Reading a minibinder's interface with a DUF6876 protein, mutant by mutant

The target, a DUF6876 domain-containing protein from Bacteroidota: MKKPDISANEFYNHFIGTENYYRYPFGLLLTDGVKAVADEEKCYWFLDAIASYQFEEKFKNREFQVWKIERIENTKFKLSATNGNNKVLVSQDIEFSDFFFSEFTIWKEGDVLLLPSEH

The starting design, a 71-residue minibinder: MKQLVVAADPLDDNGEILLVIIVEIDSSKPGKKPTARPLGVEIVTEEEAERLAKELGAKLIDVEEFNRLTQ

Predicted starting complex, target first:
């Protein structure tokens, strides 16, 4: 069965700023938008992966990161990170996720995870 | 020298549930800071984190100790 070709960012684009910051392990902060998508779409595994990669040297002192999951087919996704200039820092195959949308992008600015619409 | 650690940080307010990251620390390069390579991530209780660390032959450490190991 073909999943919809709709970005989570488009569906949740009504989050245009944040009123609250929610603490997440390893020094991360979530905006209202990121918290809402993670709760509703059950994609905390994406945030966990982002947290784990922050330990790598190439992410130290990186004030801006673009993190993305993209459906390859059915339940298979690709997780990637860039430096905002399309330089790929991470690419990881995700063998199974039931994430509903075909794409989801999270920006990391400092310690904050936010939706691009919340910038 | 390479060593395997389980770095843990509380996920909930009571510290009963932890986010753990299994990390390989490589301090074998002379004159260089140790490097860290994440190998996996899990959400576990403290008891499960201790068991995981024991099974892997790794130390269970907190974020502060991890930072000290990697400077």
């Amino acid at each position: 069965m073909k999943k919809p070709d709709i970005s989570a960012n488009e569906f949740y684009n009504h989050f245009i700023g944040t009123e609250n910051y929610y603490r997440y392990p390893f020094g991360l902060l979530l905006t209202d938008g990121v918290k809402a998508v993670a709760d509703e779409e059950k994609c905390y595994w994406f945030l966990d992966a982002i947290a784990s990669y922050q330990f790598e040297e190439k992410f130290k002192n990186r004030e801006f990161q673009v993190w993305k999951i993209e459906r390859i087919e059915n339940t298979k996704f690709k997780l990637s990170a860039t430096n905002g200039n399309n330089k790929v820092l991470v690419s990881q195959d995700i063998e199974f996720s039931d994430f509903f949308f075909s794409e989801f992008t999270i920006w990391k600015e400092g310690d904050v995870l936010l939706l691009p619409s919340e910038h | 020298m390479k060593q395997l650690v389980v770095a843990a940080d509380p996920l909930d307010d009571n510290g009963e549930i932890l986010l753990v990251i299994i990390v390989e620390i490589d301090s074998s390069k002379p004159g260089k800071k140790p490097t860290a390579r994440p190998l996996g991530v899990e959400i576990v209780t403290e008891e499960e984190a201790e068991r995981l660390a024991k099974e892997l032959g790794a130390k269970l450490i907190d974020v502060e100790e991890f930072n000290r190991l990697t400077q």

The site on the target combined a short strand and loop, Tyr24 to Gly27, with a mostly helical stretch from Tyr44 to Lys60. It offered hydrophobic surface at Pro25, Phe26 and Phe55, alongside polar residues such as Asp48, Ser52, Glu56 and Glu57. The binder met it with three strands, a loop and its second helix.

All structures and binding changes here were computed by a predictive model, not measured. Each mutant was built on the best design so far and compared with it.

1. The mutation p.Asp9His replaced an aspartate in the binder's first strand that lay against the target's Pro25 and Phe26 and hydrogen-bonded to the Phe26 backbone. This mutant was predicted to bind far less tightly than the starting design and was set aside. It could not be placed reliably on the target, but histidine's larger ring may be a poor substitute for a compact carboxylate beside that loop.

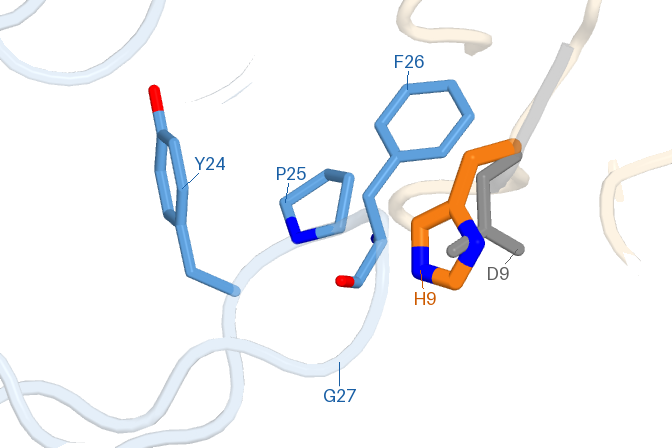
The p.Asp9His mutant laid onto the earlier design's pose, with the old side chain in gray, the new one in orange and target residues Tyr24 to Gly27 in blue. These views use one predicted model apiece and draw its polar contacts as dashes; only those that persist from model to model count as bonds in the text.

2. In p.Asp9His + p.Thr70Gln, the same swap beside the target's Pro25 and Phe26 came with one in the binder's second helix, where Thr70 only grazed the target's Lys60. The modelled complex seemed much more loosely bound, and the starting design stayed. No dependable arrangement emerged. Histidine alone had been enough for a large loss, and glutamine evidently did not rescue it.

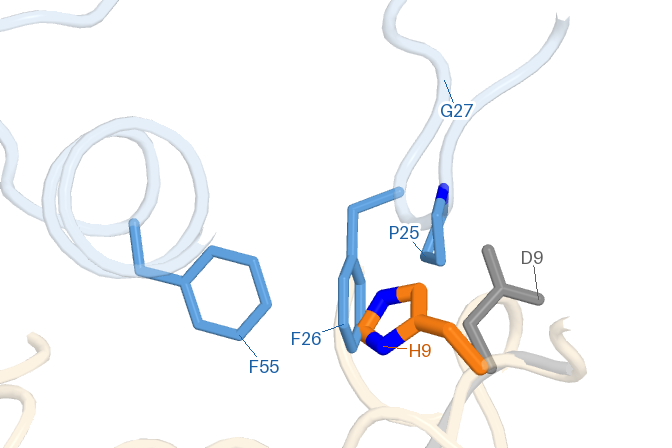
The p.Asp9His mutation of the double mutant, laid onto the earlier pose near target Pro25, Phe26 and Phe55.

3. The pair p.Asp9Gly + p.Ile21Ala removed the aspartate side chain at the target loop and shortened a second-strand isoleucine that touched the target's Phe26, Ser52 and Phe55. It was expected to leave the binder far less able to bind and was dropped. Its position on the target was uncertain. Losing a hydrogen bond, losing hydrophobic surface or loosening a strand with glycine could each have contributed.

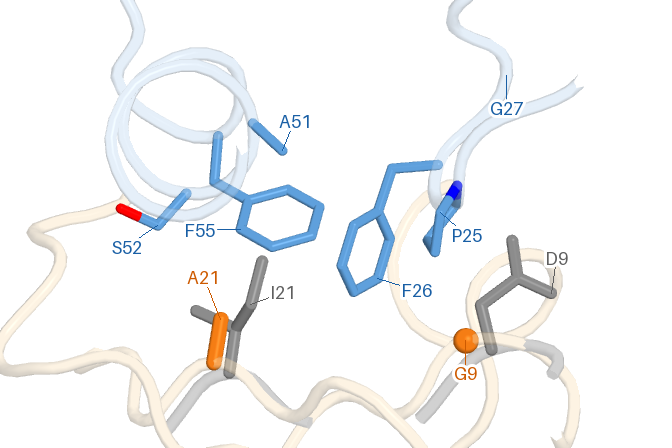
The p.Asp9Gly + p.Ile21Ala mutations with target Pro25, Phe26, Ser52 and Phe55.

4. The mutation p.Leu19Phe put a ring in the binder's second strand, where leucine rested on the target's Pro25, Phe26 and Asp48. The mutant was predicted to bind less tightly than the starting design, so leucine stayed. There was no trustworthy structure to inspect, though a rigid, flat ring might fit this space less readily than a smaller branched chain.

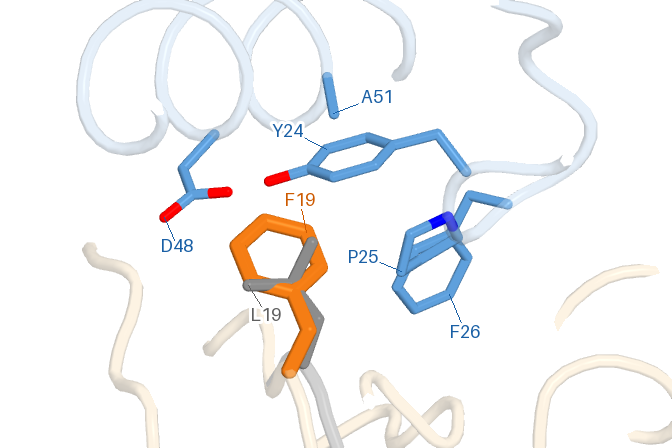
The p.Leu19Phe mutation with target Pro25, Phe26 and Asp48.

5. In p.Leu19Tyr, tyrosine took over that leucine's place against the target's Pro25, Phe26 and Asp48. The computed complex seemed far more loosely bound, and the mutation was not kept. The placement was again unreliable. Both aromatic replacements may have been too bulky, with tyrosine perhaps paying extra to bury its hydroxyl group.

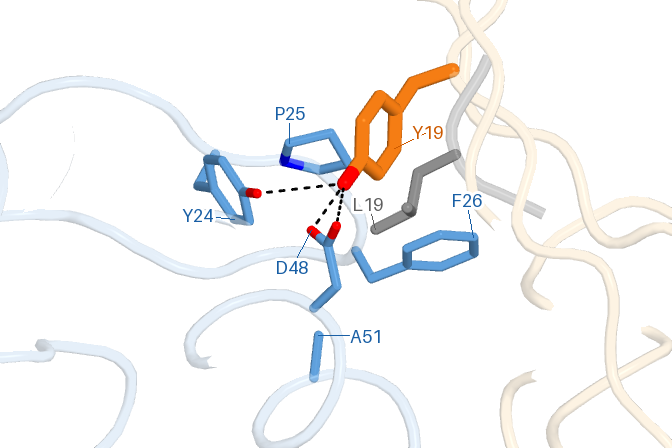
The p.Leu19Tyr mutation with target Pro25, Phe26 and Asp48.

6. The mutation p.Ile43Trp changed a residue in the binder's third strand that only brushed the target's Asp48. It was predicted to leave the binder far better able to bind, and this became the best design so far. Trp43 lay against the target's Tyr44 and Asp48 and formed a hydrogen bond to Asp48. Tryptophan probably suited the spot because its broad ring reached surface that isoleucine could not, while its ring NH offered a donor to the carboxylate.

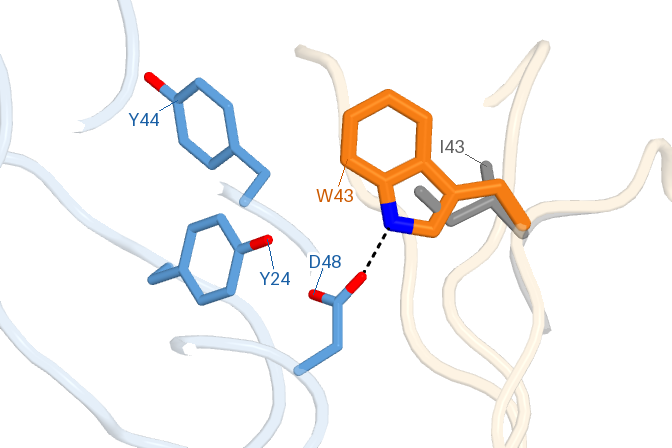
The p.Ile43Trp mutation with target Tyr24, Tyr44 and Asp48.

7. On the Trp43 design, p.Asp9Tyr replaced the aspartate that touched the target's Pro25 and bonded to its Phe26 backbone. The mutant was predicted to bind far less tightly than the best design so far and was discarded. Its contacts could not be read with confidence. Tyrosine can form hydrogen bonds, but its hydroxyl probably sits too far out to stand in for aspartate.

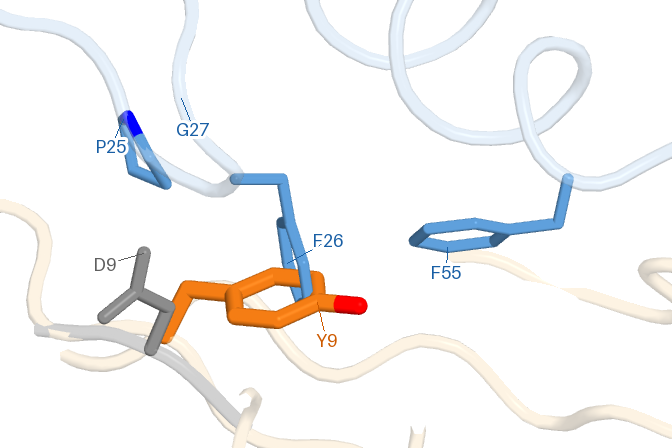
The p.Asp9Tyr mutant laid onto the earlier pose, near target Pro25, Phe26 and Phe55.

8. The pair p.Ala7Trp + p.Thr70Ile altered a first-strand alanine that touched the target's Phe26 and a helix residue whose backbone, in this design, hydrogen-bonded to the target's Lys60. The modelled complex seemed much more loosely bound, and neither mutation was retained. No clear binding arrangement was found. Tryptophan may have crowded the target's rings where only a methyl group had been, although the isoleucine could share the blame.

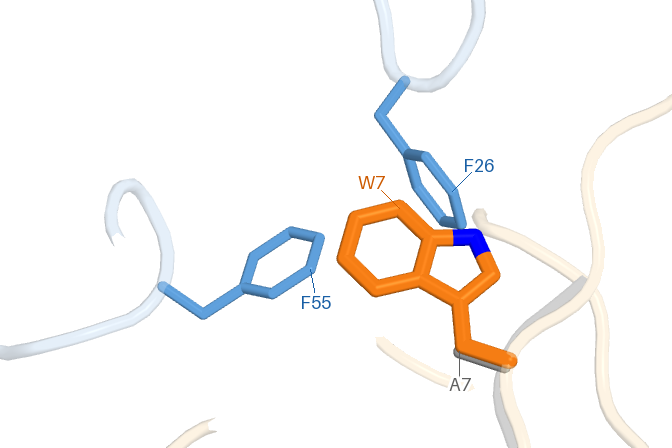
The p.Ala7Trp mutation laid onto the earlier pose, beside target Phe26 and Phe55.

9. The mutation p.Ile21Val took one carbon off the binder side chain that met the target's Phe26, Ser52 and Phe55. It was expected to leave the binder better able to bind and was carried forward with Trp43. Valine kept all three partners. Elsewhere, the binder's Val41 gained contact with the target's Ser52, while its Ala7 and Ala36 eased away from the target's Phe26 and Phe55, respectively. The smaller side chain may have let the strands settle differently, though these contacts do not clearly explain the gain.

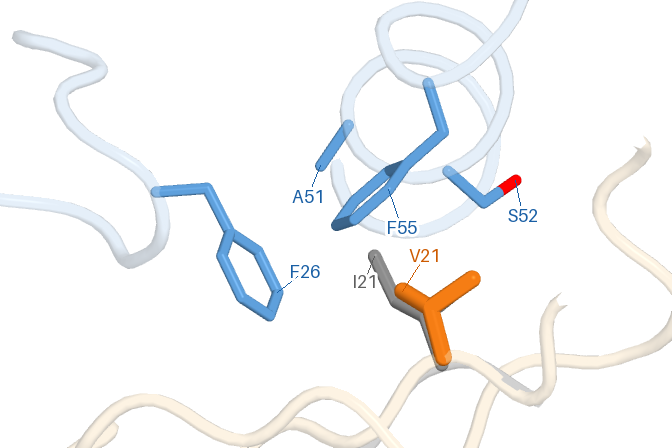
The p.Ile21Val mutation with target Phe26, Ala51, Ser52 and Phe55.

10. Next came p.Asp9Val. In the Val21 design, the binder's Asp9 made a salt bridge to the target's Arg23 as well as its usual contacts with Pro25 and Phe26. The mutant was predicted to bind far less tightly, so aspartate remained. The model gave no firm placement, but valine's side chain can form neither a salt bridge nor a hydrogen bond, which plausibly mattered.

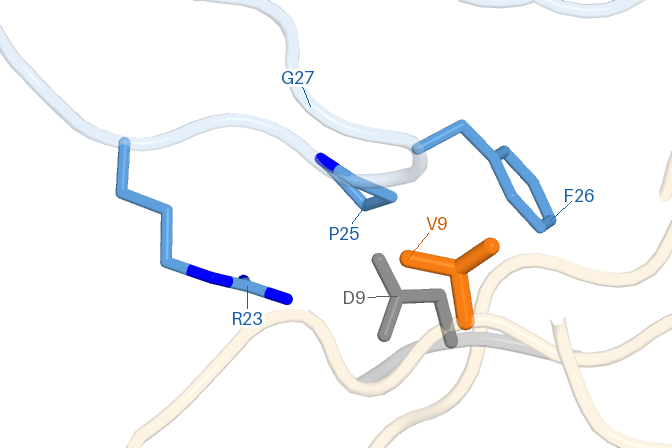
The p.Asp9Val mutant laid onto the earlier pose, near target Arg23, Pro25 and Phe26.

11. The pair p.Val23Ile + p.Ala36Ser changed a second-strand valine resting on the target's Phe55 and a third-strand alanine that skimmed the target's Phe55 and Glu56. The computed complex seemed more tightly bound, and both mutations joined the best design so far. Ile23 stayed on Phe55, while Ser36 hydrogen-bonded to the Phe55 backbone and to the target's Glu57, the latter through both side chain and backbone. The binder's Thr35 also met Glu57, and its Ala7 returned to the target's Phe26. The new hydrogen bonds are an appealing explanation, but neither mutation was tested alone.

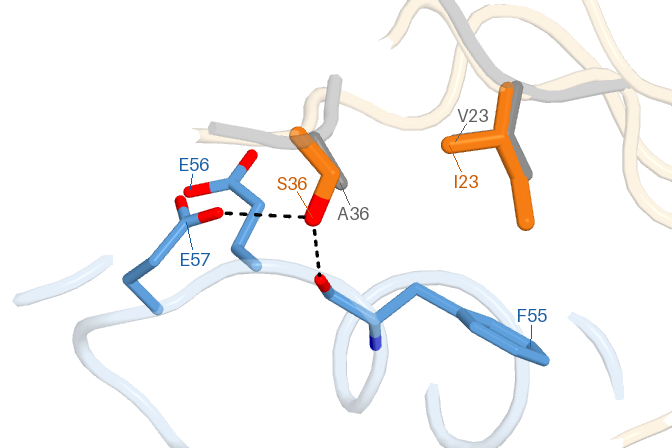
The p.Val23Ile + p.Ala36Ser mutations with target Phe55, Glu56 and Glu57.

12. In p.Asp9Leu, leucine replaced the aspartate that still lay on the target's Pro25 and Phe26 and bonded to the latter's backbone. The change was predicted to leave the binder far less able to bind and was rejected. Its docking was uncertain. Leucine branches like aspartate but is nonpolar, which suggests that a roughly similar shape is not enough here.

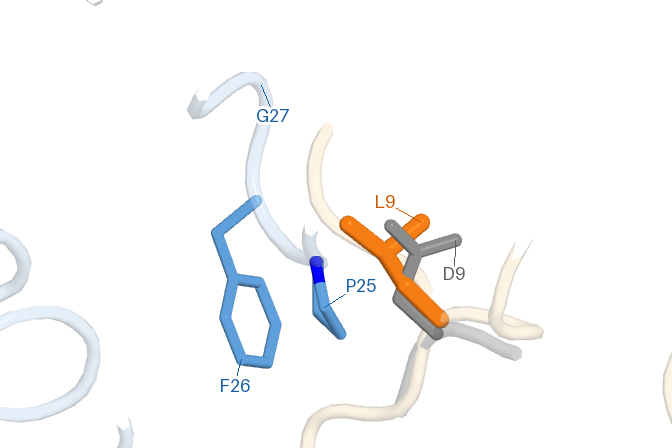
The p.Asp9Leu mutation with target Pro25, Phe26 and Gly27.

13. The mutation p.Thr35Lys put a positive charge in the binder's third strand, where threonine leaned on the target's Glu57. The mutant was predicted to bind about as tightly as the best design so far and was not adopted. Lys35 kept the contact and added a hydrogen bond from its backbone to Glu57, but no salt bridge appeared. Its flexible, charged tip may have been just as comfortable in water.

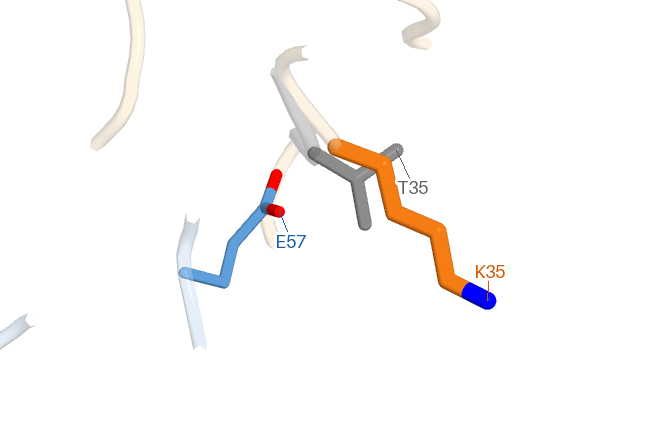
The p.Thr35Lys mutation beside target Glu57.

14. The pair p.Ser36Phe + p.Thr70Gln replaced the serine bonded to the target's Phe55 and Glu57, and a threonine just within reach of the target's Lys60. The modelled complex seemed more loosely bound, so both were left behind. Phe36 made only glancing contact with the target's Phe55 and Glu56, and the binder's Thr35 came off Glu57. The Gln70 backbone bonded to Lys60, but the binder's Lys33 also sat near that like charge. Losing serine's hydrogen bonds was a likely cost, possibly compounded by repulsion.

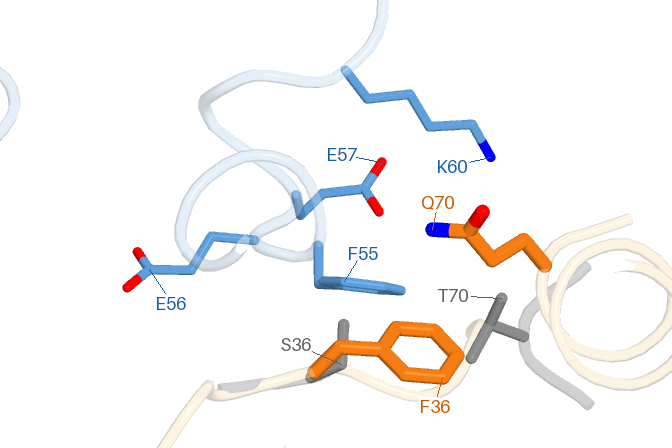
The p.Ser36Phe + p.Thr70Gln mutations with target Phe55, Glu56, Glu57 and Lys60.

15. In p.Asp9Asn + p.Val41Leu, the aspartate at the target's Pro25 and Phe26 became an amide, and a third-strand valine touching the target's Asp48 and Ser52 grew by a carbon. The pair was expected to leave the binder far less able to bind and was dropped. Asn9 preserved the old contacts, including the hydrogen bond, while Leu41 kept Asp48 but lost Ser52. That small difference hardly explains so large a fall. The missing charge, leucine's fit or both may have been responsible.

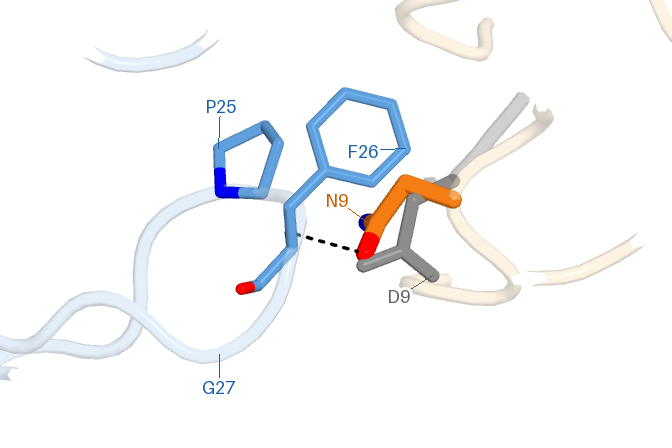
The p.Asp9Asn mutation with target Pro25, Phe26 and Gly27.

16. The pair p.Leu19Tyr + p.Val21Phe placed two rings on the binder's second strand. Leu19 had touched the target's Pro25, Phe26 and Asp48, and Val21 its Phe26, Ser52 and Phe55. The mutant was predicted to bind far less tightly and went no further. No convincing complex emerged, perhaps because of crowding around Phe26. Since Tyr19 alone had been very costly earlier, this said little about Phe21.

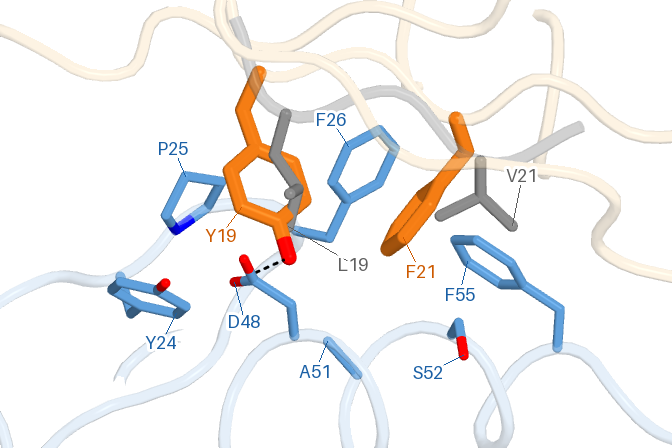
The p.Leu19Tyr + p.Val21Phe mutations with target Pro25, Phe26, Asp48, Ser52 and Phe55.

17. The pair p.Asp9Ala + p.Phe66Asp changed the aspartate bonded to the target's Phe26 backbone and a second-helix ring lying against the target's Phe55. The computed complex seemed far more loosely bound, and neither mutation was kept. Ala9 still touched the target's Pro25 and Phe26 but lacked the hydrogen bond, and Asp66 found no lasting partner. The binder's Ala7 lost Phe26, and its Thr35 and Ser36 backbone lost the target's Glu57, although its Arg37 reached the target's Glu56. Giving up a polar anchor and an aromatic contact together may have unsettled the wider interface.

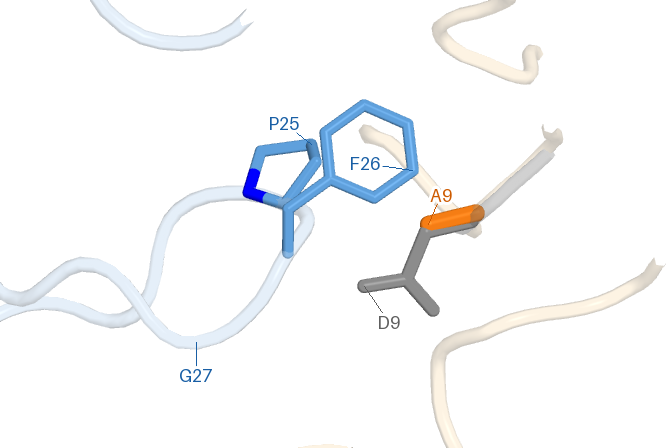
The p.Asp9Ala mutation with target Pro25, Phe26 and Gly27.

18. The mutation p.Ser36Tyr exchanged the serine that hydrogen-bonded to the target's Phe55 backbone and Glu57 for a larger hydroxyl-bearing residue. It was predicted to leave the binder less able to bind, so serine stayed. Tyr36 only skimmed the target's Phe55 and Glu56, and the binder's Thr35 lost Glu57. This echoed the Phe36 mutant and suggested that a ring cannot reproduce serine's short-range bonds.

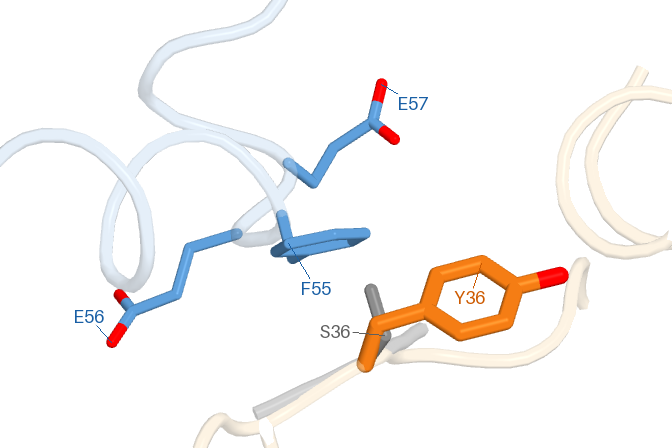
The p.Ser36Tyr mutation with target Phe55, Glu56 and Glu57.

The best design overall was mutant 11, carrying p.Ile21Val + p.Val23Ile + p.Ala36Ser + p.Ile43Trp. It was predicted to bind far more tightly than the start, and its interface was modelled with confidence.

Its sequence: MKQLVVAADPLDDNGEILLVVIIEIDSSKPGKKPTSRPLGVEWVTEEEAERLAKELGAKLIDVEEFNRLTQ

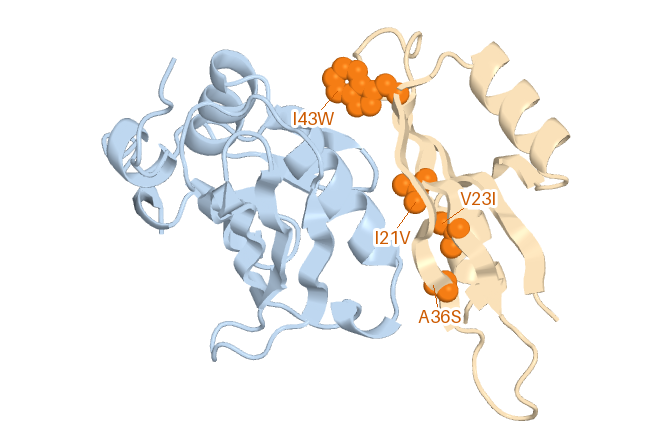
The whole final complex, with the target in pale blue, the binder in pale orange and side chains that differ from the start as orange spheres.

What did this target want from a binder? The predictions favored a close-fitting hydrophobic surface over its Phe26 and Phe55, supplied by the binder's Ala7, Leu19, Val21 and Ile23 on the strands and Val63 and Phe66 on the helix. Leucine did better than either ring tried at position 19, and valine better than isoleucine at 21. Around this patch, the binder's Leu11 covered the target's Tyr24 and Pro25, while its Pro38 and Val41 lay against the target's Ser52, though none of these three was tested alone.

The predictions also favored three hydrogen-bonding residues on the binder: aspartate at 9 for the target's Phe26 backbone, tryptophan at 43 for its Tyr44 and Asp48, and a small polar serine at 36 for its Phe55 backbone and Glu57. Position 35 accepted threonine or lysine. They argued against aromatic rings at 19 and 36 and, on the weaker evidence of paired mutations, against bulk at 7 or an acid at 66. Most consistently, they argued against replacing Asp9, since every mutant without it was predicted to bind far less tightly.